# Shaping a minibinder against YmdB

The target is YmdB, a bacterial regulator of RNase III.

Its sequence is: MPFSVVHHDITDMQVDAIVNAANTDLLMGGGVCGAIFRAAGASRMQEACDRLSPIRTGEAVITPGFDLPARYVIHTAGPLWRGGDHNEEALLRSCYRSCLAIASVHGCTSMAFPLISAGIYGYPRAEALDVAEDEIRYWLKENDSTMDVKLALWP

The binder is a helical miniprotein of 69 residues, which starts as: NEYVRKRIAELRPLVAAADTVDSLYDTAHQAGALLGYVEFHADEMDKEEVEEFKSQITGLIYRLLAKLP

Co-folded model of the target and the binder:
Amino acid sequence: MPFSVVHHDITDMQVDAIVNAANTDLLMGGGVCGAIFRAAGASRMQEACDRLSPIRTGEAVITPGFDLPARYVIHTAGPLWRGGDHNEEALLRSCYRSCLAIASVHGCTSMAFPLISAGIYGYPRAEALDVAEDEIRYWLKENDSTMDVKLALWP
Amino acid sequence: NEYVRKRIAELRPLVAAADTVDSLYDTAHQAGALLGYVEFHADEMDKEEVEEFKSQITGLIYRLLAKLP
Repeated sequence: MPFSVVHHDITDMQVDAIVNAANTDLLMGGGVCGAIFRAAGASRMQEACDRLSPIRTGEAVITPGFDLPARYVIHTAGPLWRGGDHNEEALLRSCYRSCLAIASVHGCTSMAFPLISAGIYGYPRAEALDVAEDEIRYWLKENDSTMDVKLALWP
Repeated sequence: NEYVRKRIAELRPLVAAADTVDSLYDTAHQAGALLGYVEFHADEMDKEEVEEFKSQITGLIYRLLAKLP
């Protein structure tokens, strides 16, 4: 199956789309989000995002990749971890599904995800990894998809 | 929230002084992380306080973006 975990800087990946772990206002942030904005050209990326903001937790939207190797950036707002009883898992699964669906509709044959919500949003890393793999593999199977999907962890 | 006020006060001079690509992105990284902190702890603050903090941090981020090429 075309799913793998890699240790690579997501901003360098030669894929059709990369996923940004965004906030709901689609503002340039820290961490992976900041790295993506910097590599894309922050002013152009912010301008594109301002036409699409806000989004809800669990939703995704798409922009060009601008100066990134990737053709597109798919921005998704993952849940804030509040202990696990605020629908966090379902919202995180919605992020993966929404990004996969958008990539498919735009004709992407490859894409890369960061580990959504695991940074300052506090989702426990082991659980976030399980959700990512489970939801991505499930979606690829249910859609008979051959899209090459990578989970890019920091090197 | 006293921590957030302190961090915003620390960021203002950094935003004002940032004049290189690296300093602009380093400062934006700090501001973005603080925005995430506010969102993570929003339940511990008044809604008005949260909105004021987000407004101040968002303003700092846009000032940094305006200085980028």

The site on YmdB is built largely from loops. One runs from N23 through D25, L27 and M28 into the glycines G29 and G30, and helical residues from G34 to D50 follow it. Other loops contribute L80, W81 and R82, along with I120 and Y121.

Nothing here is measured in an experiment: all structures and binding effects are computed predictions. Each candidate makes one or more substitutions in the working design, meaning the best binder so far. The starting design has no reliably predicted position on YmdB.

## The second helix and the glycine-rich loop

Does H29E/G36A/L65V weaken binding? No, it is predicted to strengthen it, and this becomes the working design. The binder now has a defined placement, with its E29 against target G30 and its A36 against target I120 and Y121. On the third helix, V65 meets target M28 and Q46, and its backbone hydrogen-bonds to target S43. Compact nonpolar side chains plausibly suit these last two spots, though no single substitution can take the credit.

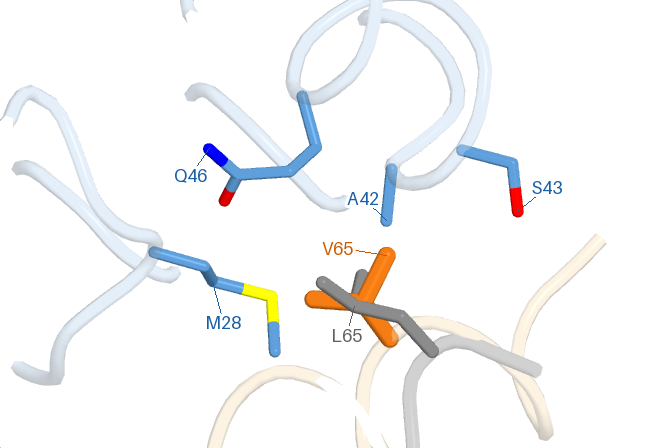
L65V beside target M28, A42, S43 and Q46, with the old side chain in gray, the new one in orange and target residues in blue. Here and below, any dashes link polar atoms that lie close in one sampled model; the description keeps to bonds found in a majority of the models.

What is the expected affinity change for G32K? A large decrease, so the candidate is dropped. Binder G32 only grazes target I120, and with lysine there the binder has no dependable placement. A long, positive side chain may be hard to accommodate so near the target's loops.

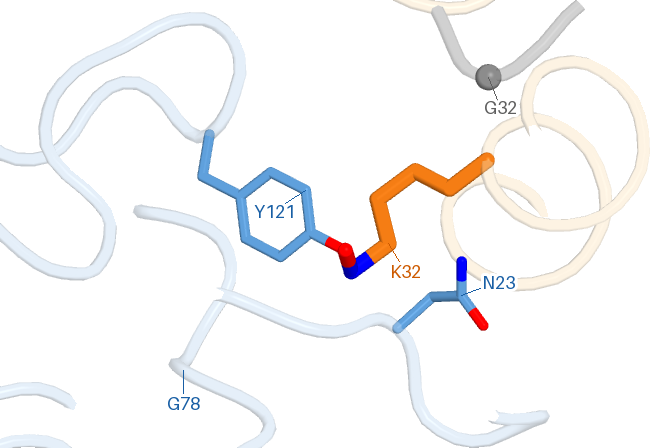
G32K with target N23, G78 and Y121.

Would D26E/G32D outcompete the working design for the target? Yes, the prediction is that it would, and both substitutions stay. Where glycine offered little, binder D32 rests on target G29 and hydrogen-bonds to the backbone of target G30. Glycine-rich loops often expose backbone NH groups that suit a carboxylate. Binder position 26 makes no lasting contact before or after, so G32D is the likelier contributor.

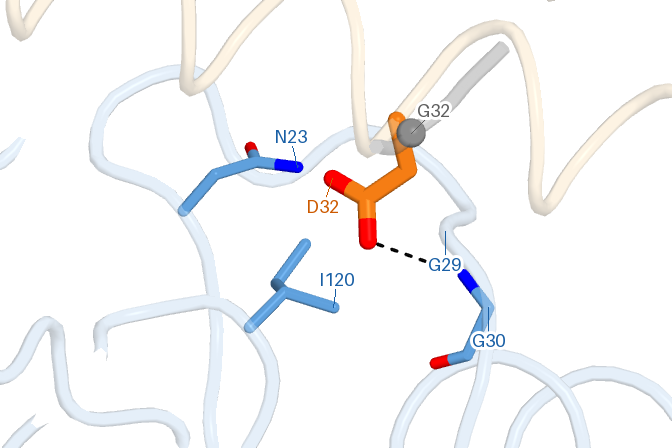
G32D with target N23, G29, G30 and I120.

## Across the second and third helices

So if I introduce F40I/T58D, does binding go down? Yes, predicted binding drops sharply, and neither is kept. Binder F40 lies against target R82 and hydrogen-bonds to it through the backbone, while binder T58 touches target L27. The variant cannot be placed with confidence. Losing an aromatic face beside arginine could be responsible, as could setting an acid against leucine.

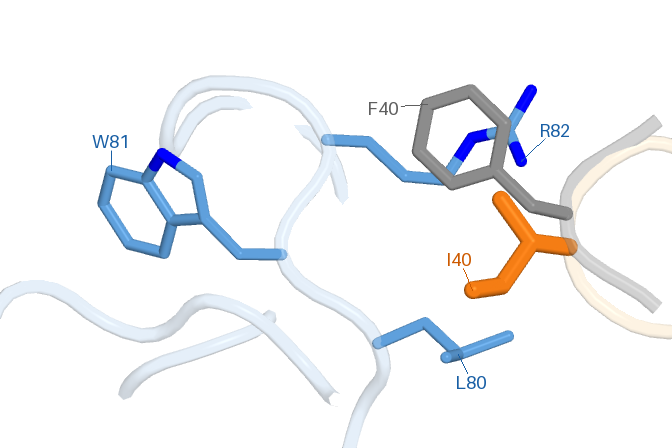
F40I laid onto the earlier design's pose, with target L80, W81 and R82.

What verdict describes the predicted binding consequence of E29F? Decline. Phenylalanine keeps the glutamate's contact with target G30 and also reaches target I120, so the contacts alone do not explain the loss. The position may prefer a flexible, polar side chain, and the binder retains E29.

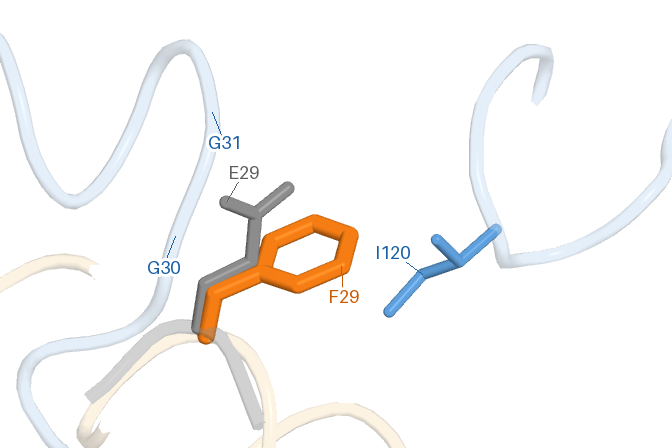
E29F with target G30, G31 and I120.

Does Y62A weaken binding? Yes, severely in the prediction, so tyrosine stays. On the binder's third helix, Y62 lies across target L27, Q46 and D50 and hydrogen-bonds to that aspartate. Alanine has neither the reach nor the polar tip, which probably explains why no convincing complex remains.

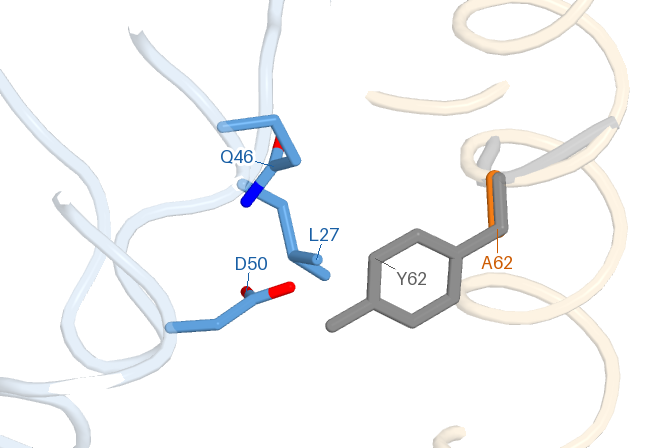
Y62A superimposed on the earlier design's pose, with target L27, Q46 and D50.

What is the expected affinity change for D43K? A decrease, and the working design stands. Binder D43, late in the second helix, forms a salt bridge with target R82. Lysine puts a positive charge beside that arginine, presumably turning attraction into repulsion.

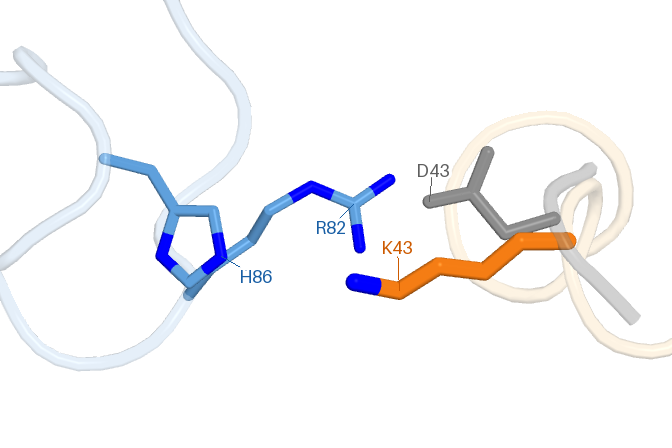
D43K with target R82 and H86.

Would A33E outcompete the working design? Yes, as modelled it plausibly would, and it is carried forward. Binder A33 merely brushes target I120, whereas glutamate settles against it. No salt bridge appears, so the gain may come from the longer carbon stem covering the isoleucine while the charge stays in water.

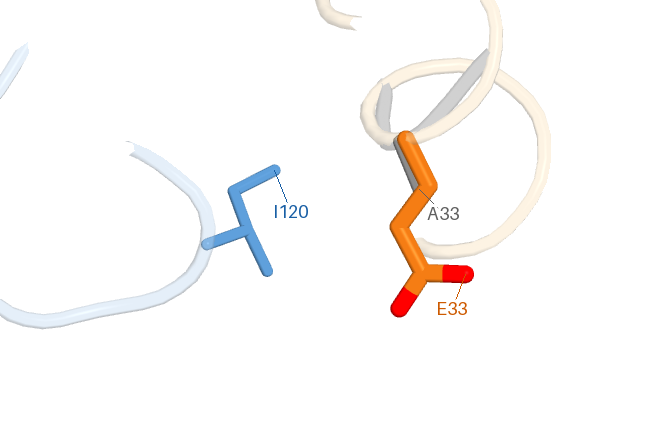
A33E with target I120.

So if I introduce V65E, does binding go down? Yes, computed binding falls steeply, and valine remains. Binder V65 sits against target M28 and Q46, but with glutamate the binder finds no clear seat. The likely cost is pulling a charged group out of water into a partly nonpolar patch.

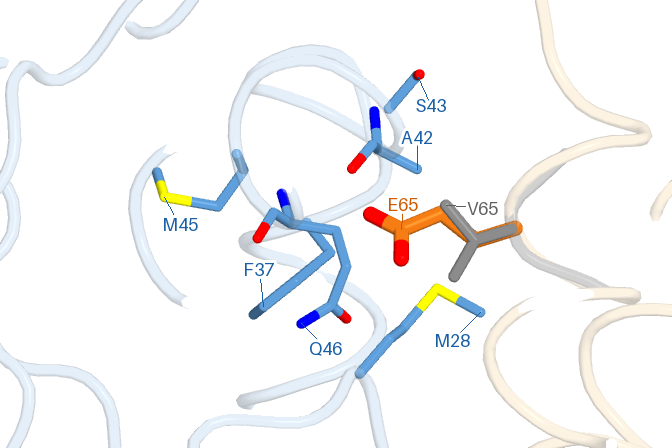
V65E laid onto the earlier design's pose, with target M28, F37, A42, S43, M45 and Q46.

What is the predicted binding consequence of F40R/P69F? Decline, and a large one, so the pair is discarded. Binder F40 had leaned on target R82, and the terminal P69 had skimmed target A42; the variant has no trustworthy placement. Arginine facing arginine is a natural suspect, though the bulkier chain end may contribute.

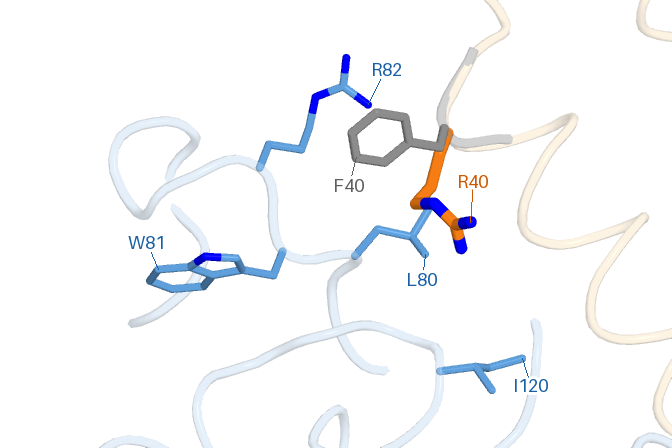
F40R overlaid on the earlier design's pose, with target L80, W81, R82 and I120.

## Around target D25, L27 and M28

Does E39H/T58K weaken binding? No, it strengthens predicted binding, and both join the working design. Binder E39 had held a negative charge near target D25, and histidine replaces that mismatch with a hydrogen bond. Binder K58 touches target L27 as threonine did, probably through its hydrocarbon stem. Relief of repulsion is the more evident explanation, but the two substitutions are not tested separately.

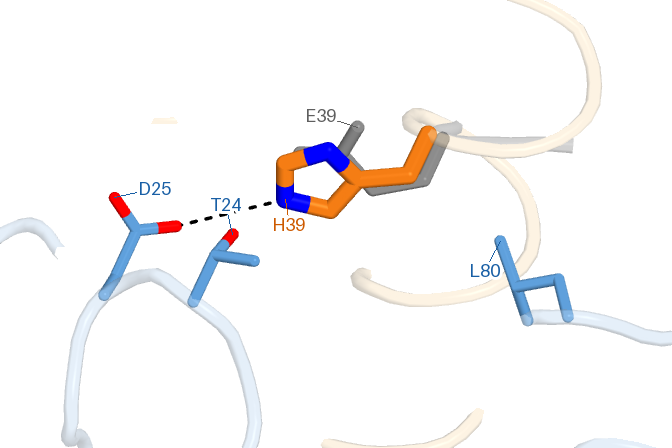
E39H with target T24, D25 and L80.

What is the expected affinity change for Y25L/D32L/V65Y? A large decrease, and the candidate is set aside. In the working design, binder Y25 and D32 hydrogen-bond to the backbone of target G31 and G30 respectively, while binder V65 fits against target M28, A42 and S43. Leucine side chains cannot make those bonds, and tyrosine may crowd the valine's space. With no reliable structure for the variant complex, the blame cannot be divided.

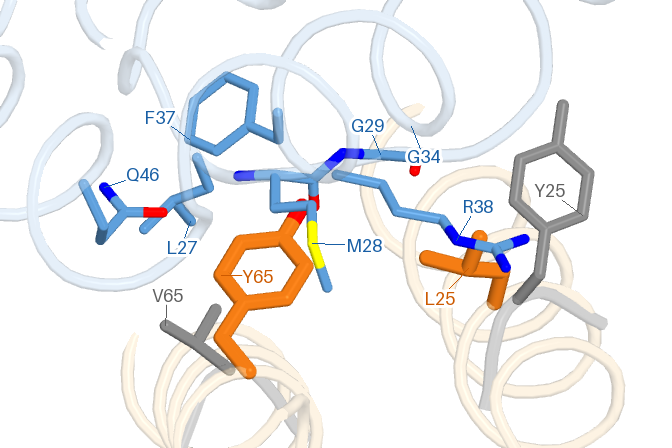
V65Y and Y25L laid onto the earlier design's pose, with target residues including M28, G34, R38 and Q46.

Would E51R/Y62H outcompete the working design? Plausibly not; they look evenly matched in the prediction, so nothing changes. Binder position 51 has no persistent target contact with either side chain. Histidine at binder position 62 gives up tyrosine's contact with target L27, but still meets target Q46 and hydrogen-bonds to target D50, which may be enough.

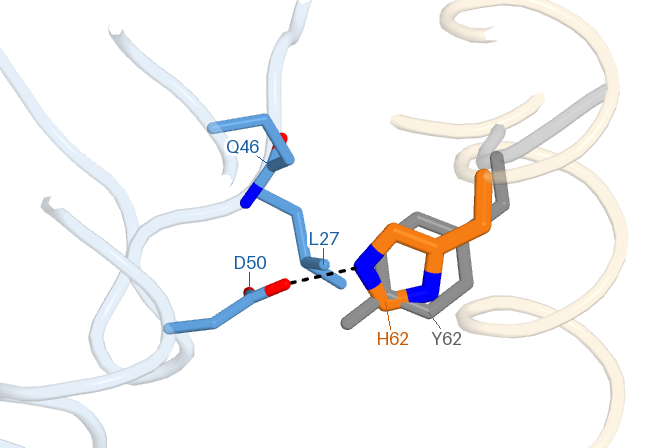
Y62H with target L27, Q46 and D50.

So if I introduce V15A/Y62H, does binding go down? No, it is predicted to hold steady, and the working design is retained. Position 15, in the binder's first helix, does not consistently touch YmdB in either form. Binder H62 here keeps target L27 and Q46 as well as the bond to D50. Elsewhere, binder Y25 reaches target M28 and binder D32 bonds to target N23, without a net gain. Histidine again looks like a workable stand-in for tyrosine.

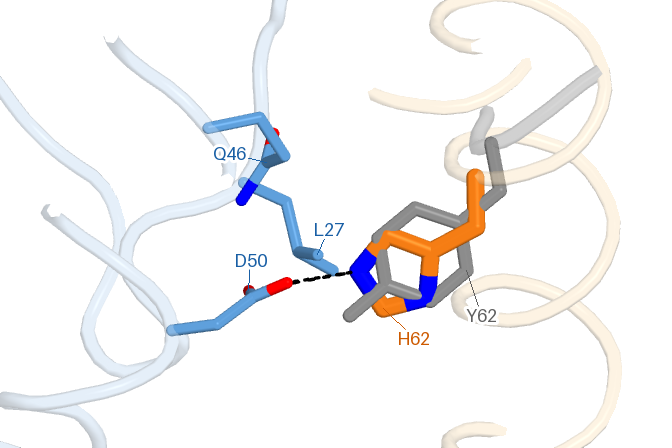
Y62H in this candidate, with target L27, Q46 and D50.

## The target's loops and the binder's tail

What verdict sums up the modelled binding consequence of D32Q/L64M? Decline, so neither is adopted. Like aspartate, binder Q32 touches target G29 and I120 and bonds to the backbone of target G30. Binder position 64 only skims target M28 either way, and binder A28 even gains contact with target G29. The contacts leave the loss unexplained, though the loop may prefer a charged acceptor to a neutral amide.

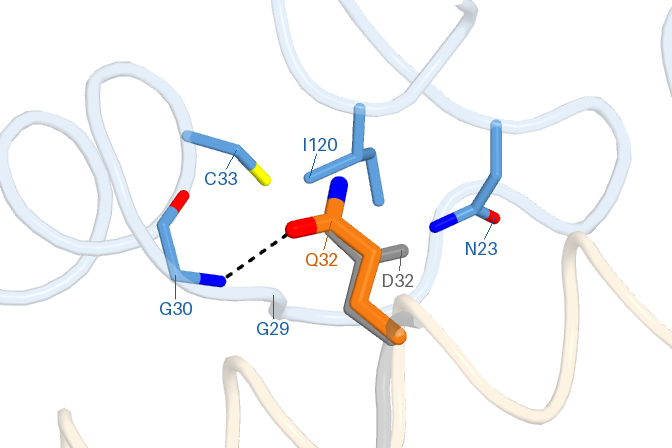
D32Q with target N23, G29, G30, C33 and I120.

Does E33H/F40T weaken binding? Yes, it is predicted to weaken it greatly, and the pair is rejected. Binder H33 still meets target I120, and binder T40 still meets target L80 and R82, but the backbone hydrogen bond to R82 disappears. Binder D32 trades its bond to target G30 for one to target N23, and new packing by binder A28 and E29 does not compensate. Losing phenylalanine is a plausible cause, though again it is not isolated.

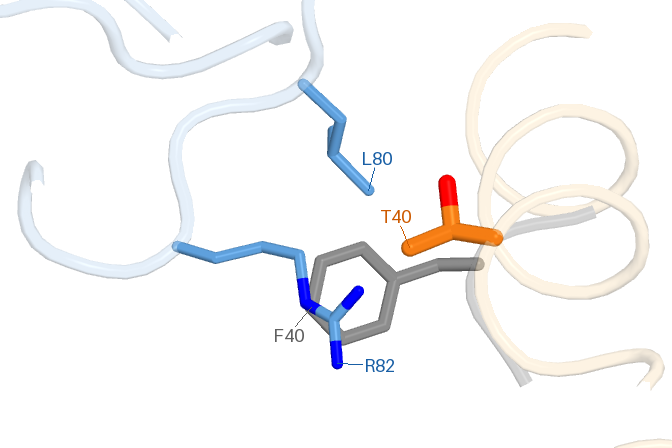
F40T with target L80 and R82, the old binder laid onto the new pose.

What is the expected affinity change for P69L? A decrease, so the binder keeps its terminal proline. That residue lightly touches target G41, A42 and S43, whereas leucine rests more firmly on S43 alone. These contacts give no clear reason for the decline; proline's rigidity may help hold the chain end.

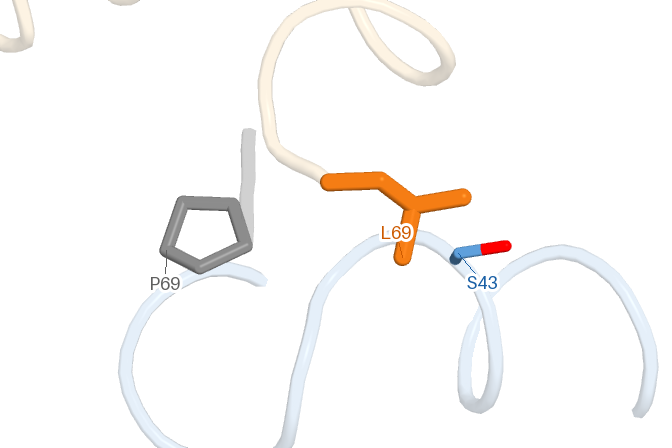
P69L with target S43.

Would Y25L/E29K outcompete the working design? Yes, it is expected to, and it takes over that role. Binder L25 loses tyrosine's hydrogen bond to the backbone of target G31, but keeps contact with target G34 and adds target R38. Binder K29 lies against target G30 as glutamate did, and binder D32 gains a hydrogen bond to target N23. Leucine may fit well along the arginine's carbon stem, although either substitution could drive the gain. The result also suggests that Y25L was not the main trouble in Y25L/D32L/V65Y.

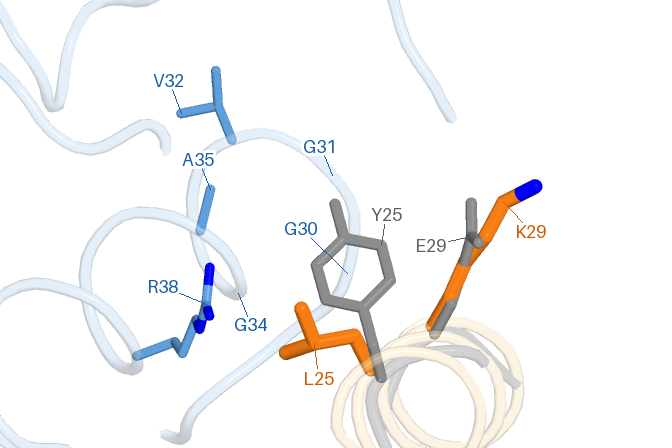
Y25L and E29K with target residues including G30, G31, G34 and R38.

So if I introduce K29E/E33Y, does binding go down? Yes, predicted binding drops, and the working design stays. Binder E29 adds contact with target I120, and binder Y33 extends from that isoleucine to target L80. Their neighbours gain some packing too, but binder L25 leaves target R38, and binder D32 loses both its touch on target I120 and its bond to the target G30 backbone. The extra packing may come at the price of disturbing better interactions.

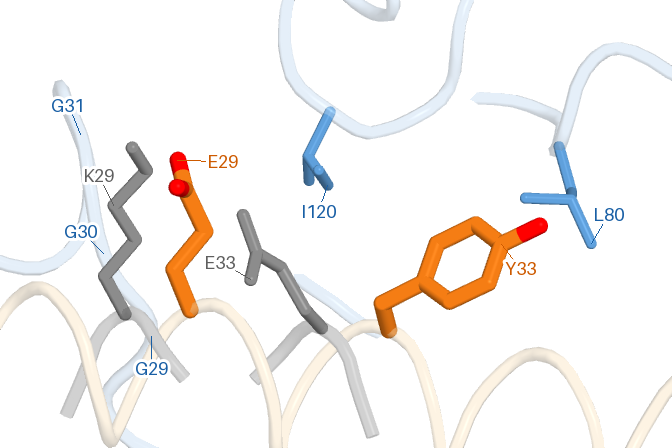
K29E and E33Y with target G29, G30, G31, L80 and I120.

## The whole interface

The best design overall is the one reached with Y25L/E29K. Relative to the start it carries Y25L/D26E/H29K/G32D/A33E/G36A/E39H/T58K/L65V, and it is predicted to bind far better, with a confidently modelled interface.

Its sequence is: NEYVRKRIAELRPLVAAADTVDSLLETAKQADELLAYVHFHADEMDKEEVEEFKSQIKGLIYRLVAKLP

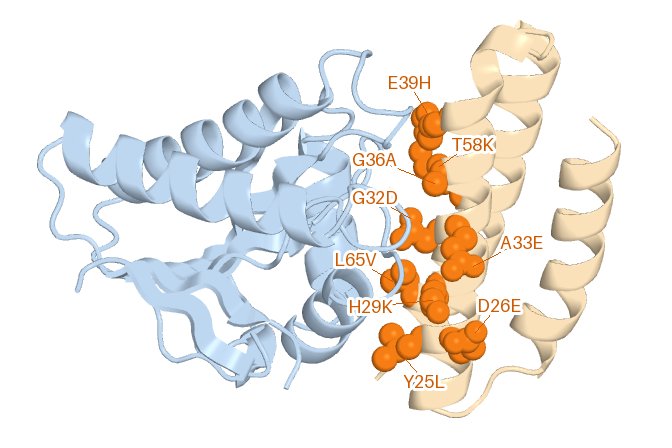
The final complex, with the target in pale blue, the binder in pale orange and side chains that differ from the start as orange spheres.

On the binder's second helix, the predictions favor a short acid at position 32, where aspartate bonds to target N23 and the backbone of target G30. Around it they favor leucine at 25 against target G34 and R38, a long polar side chain at 29, glutamate at 33 against target I120 and a small alanine at 36 against target Y121. Further along, the preferred binder has histidine at 39 to pair with target D25, phenylalanine at 40 against target L80 and R82, and aspartate over lysine at 43.

On the third helix, they favor a ring at binder position 62 that can hydrogen-bond to target D50, with tyrosine and histidine faring about equally. Binder K58 and I61 cover target L27, compact V65 and nearby L68 cover target M28 and A42, and proline is preferred to leucine at the chain end.

The clearest things to avoid in the binder are lysine at 32 or 43, glutamate at 65, alanine at 62 and phenylalanine at 29. Replacing binder F40 also looks risky, although every such candidate carries a second substitution. Across this site, the predictions favor matched charges and well-placed hydrogen bonds over simply adding bulk.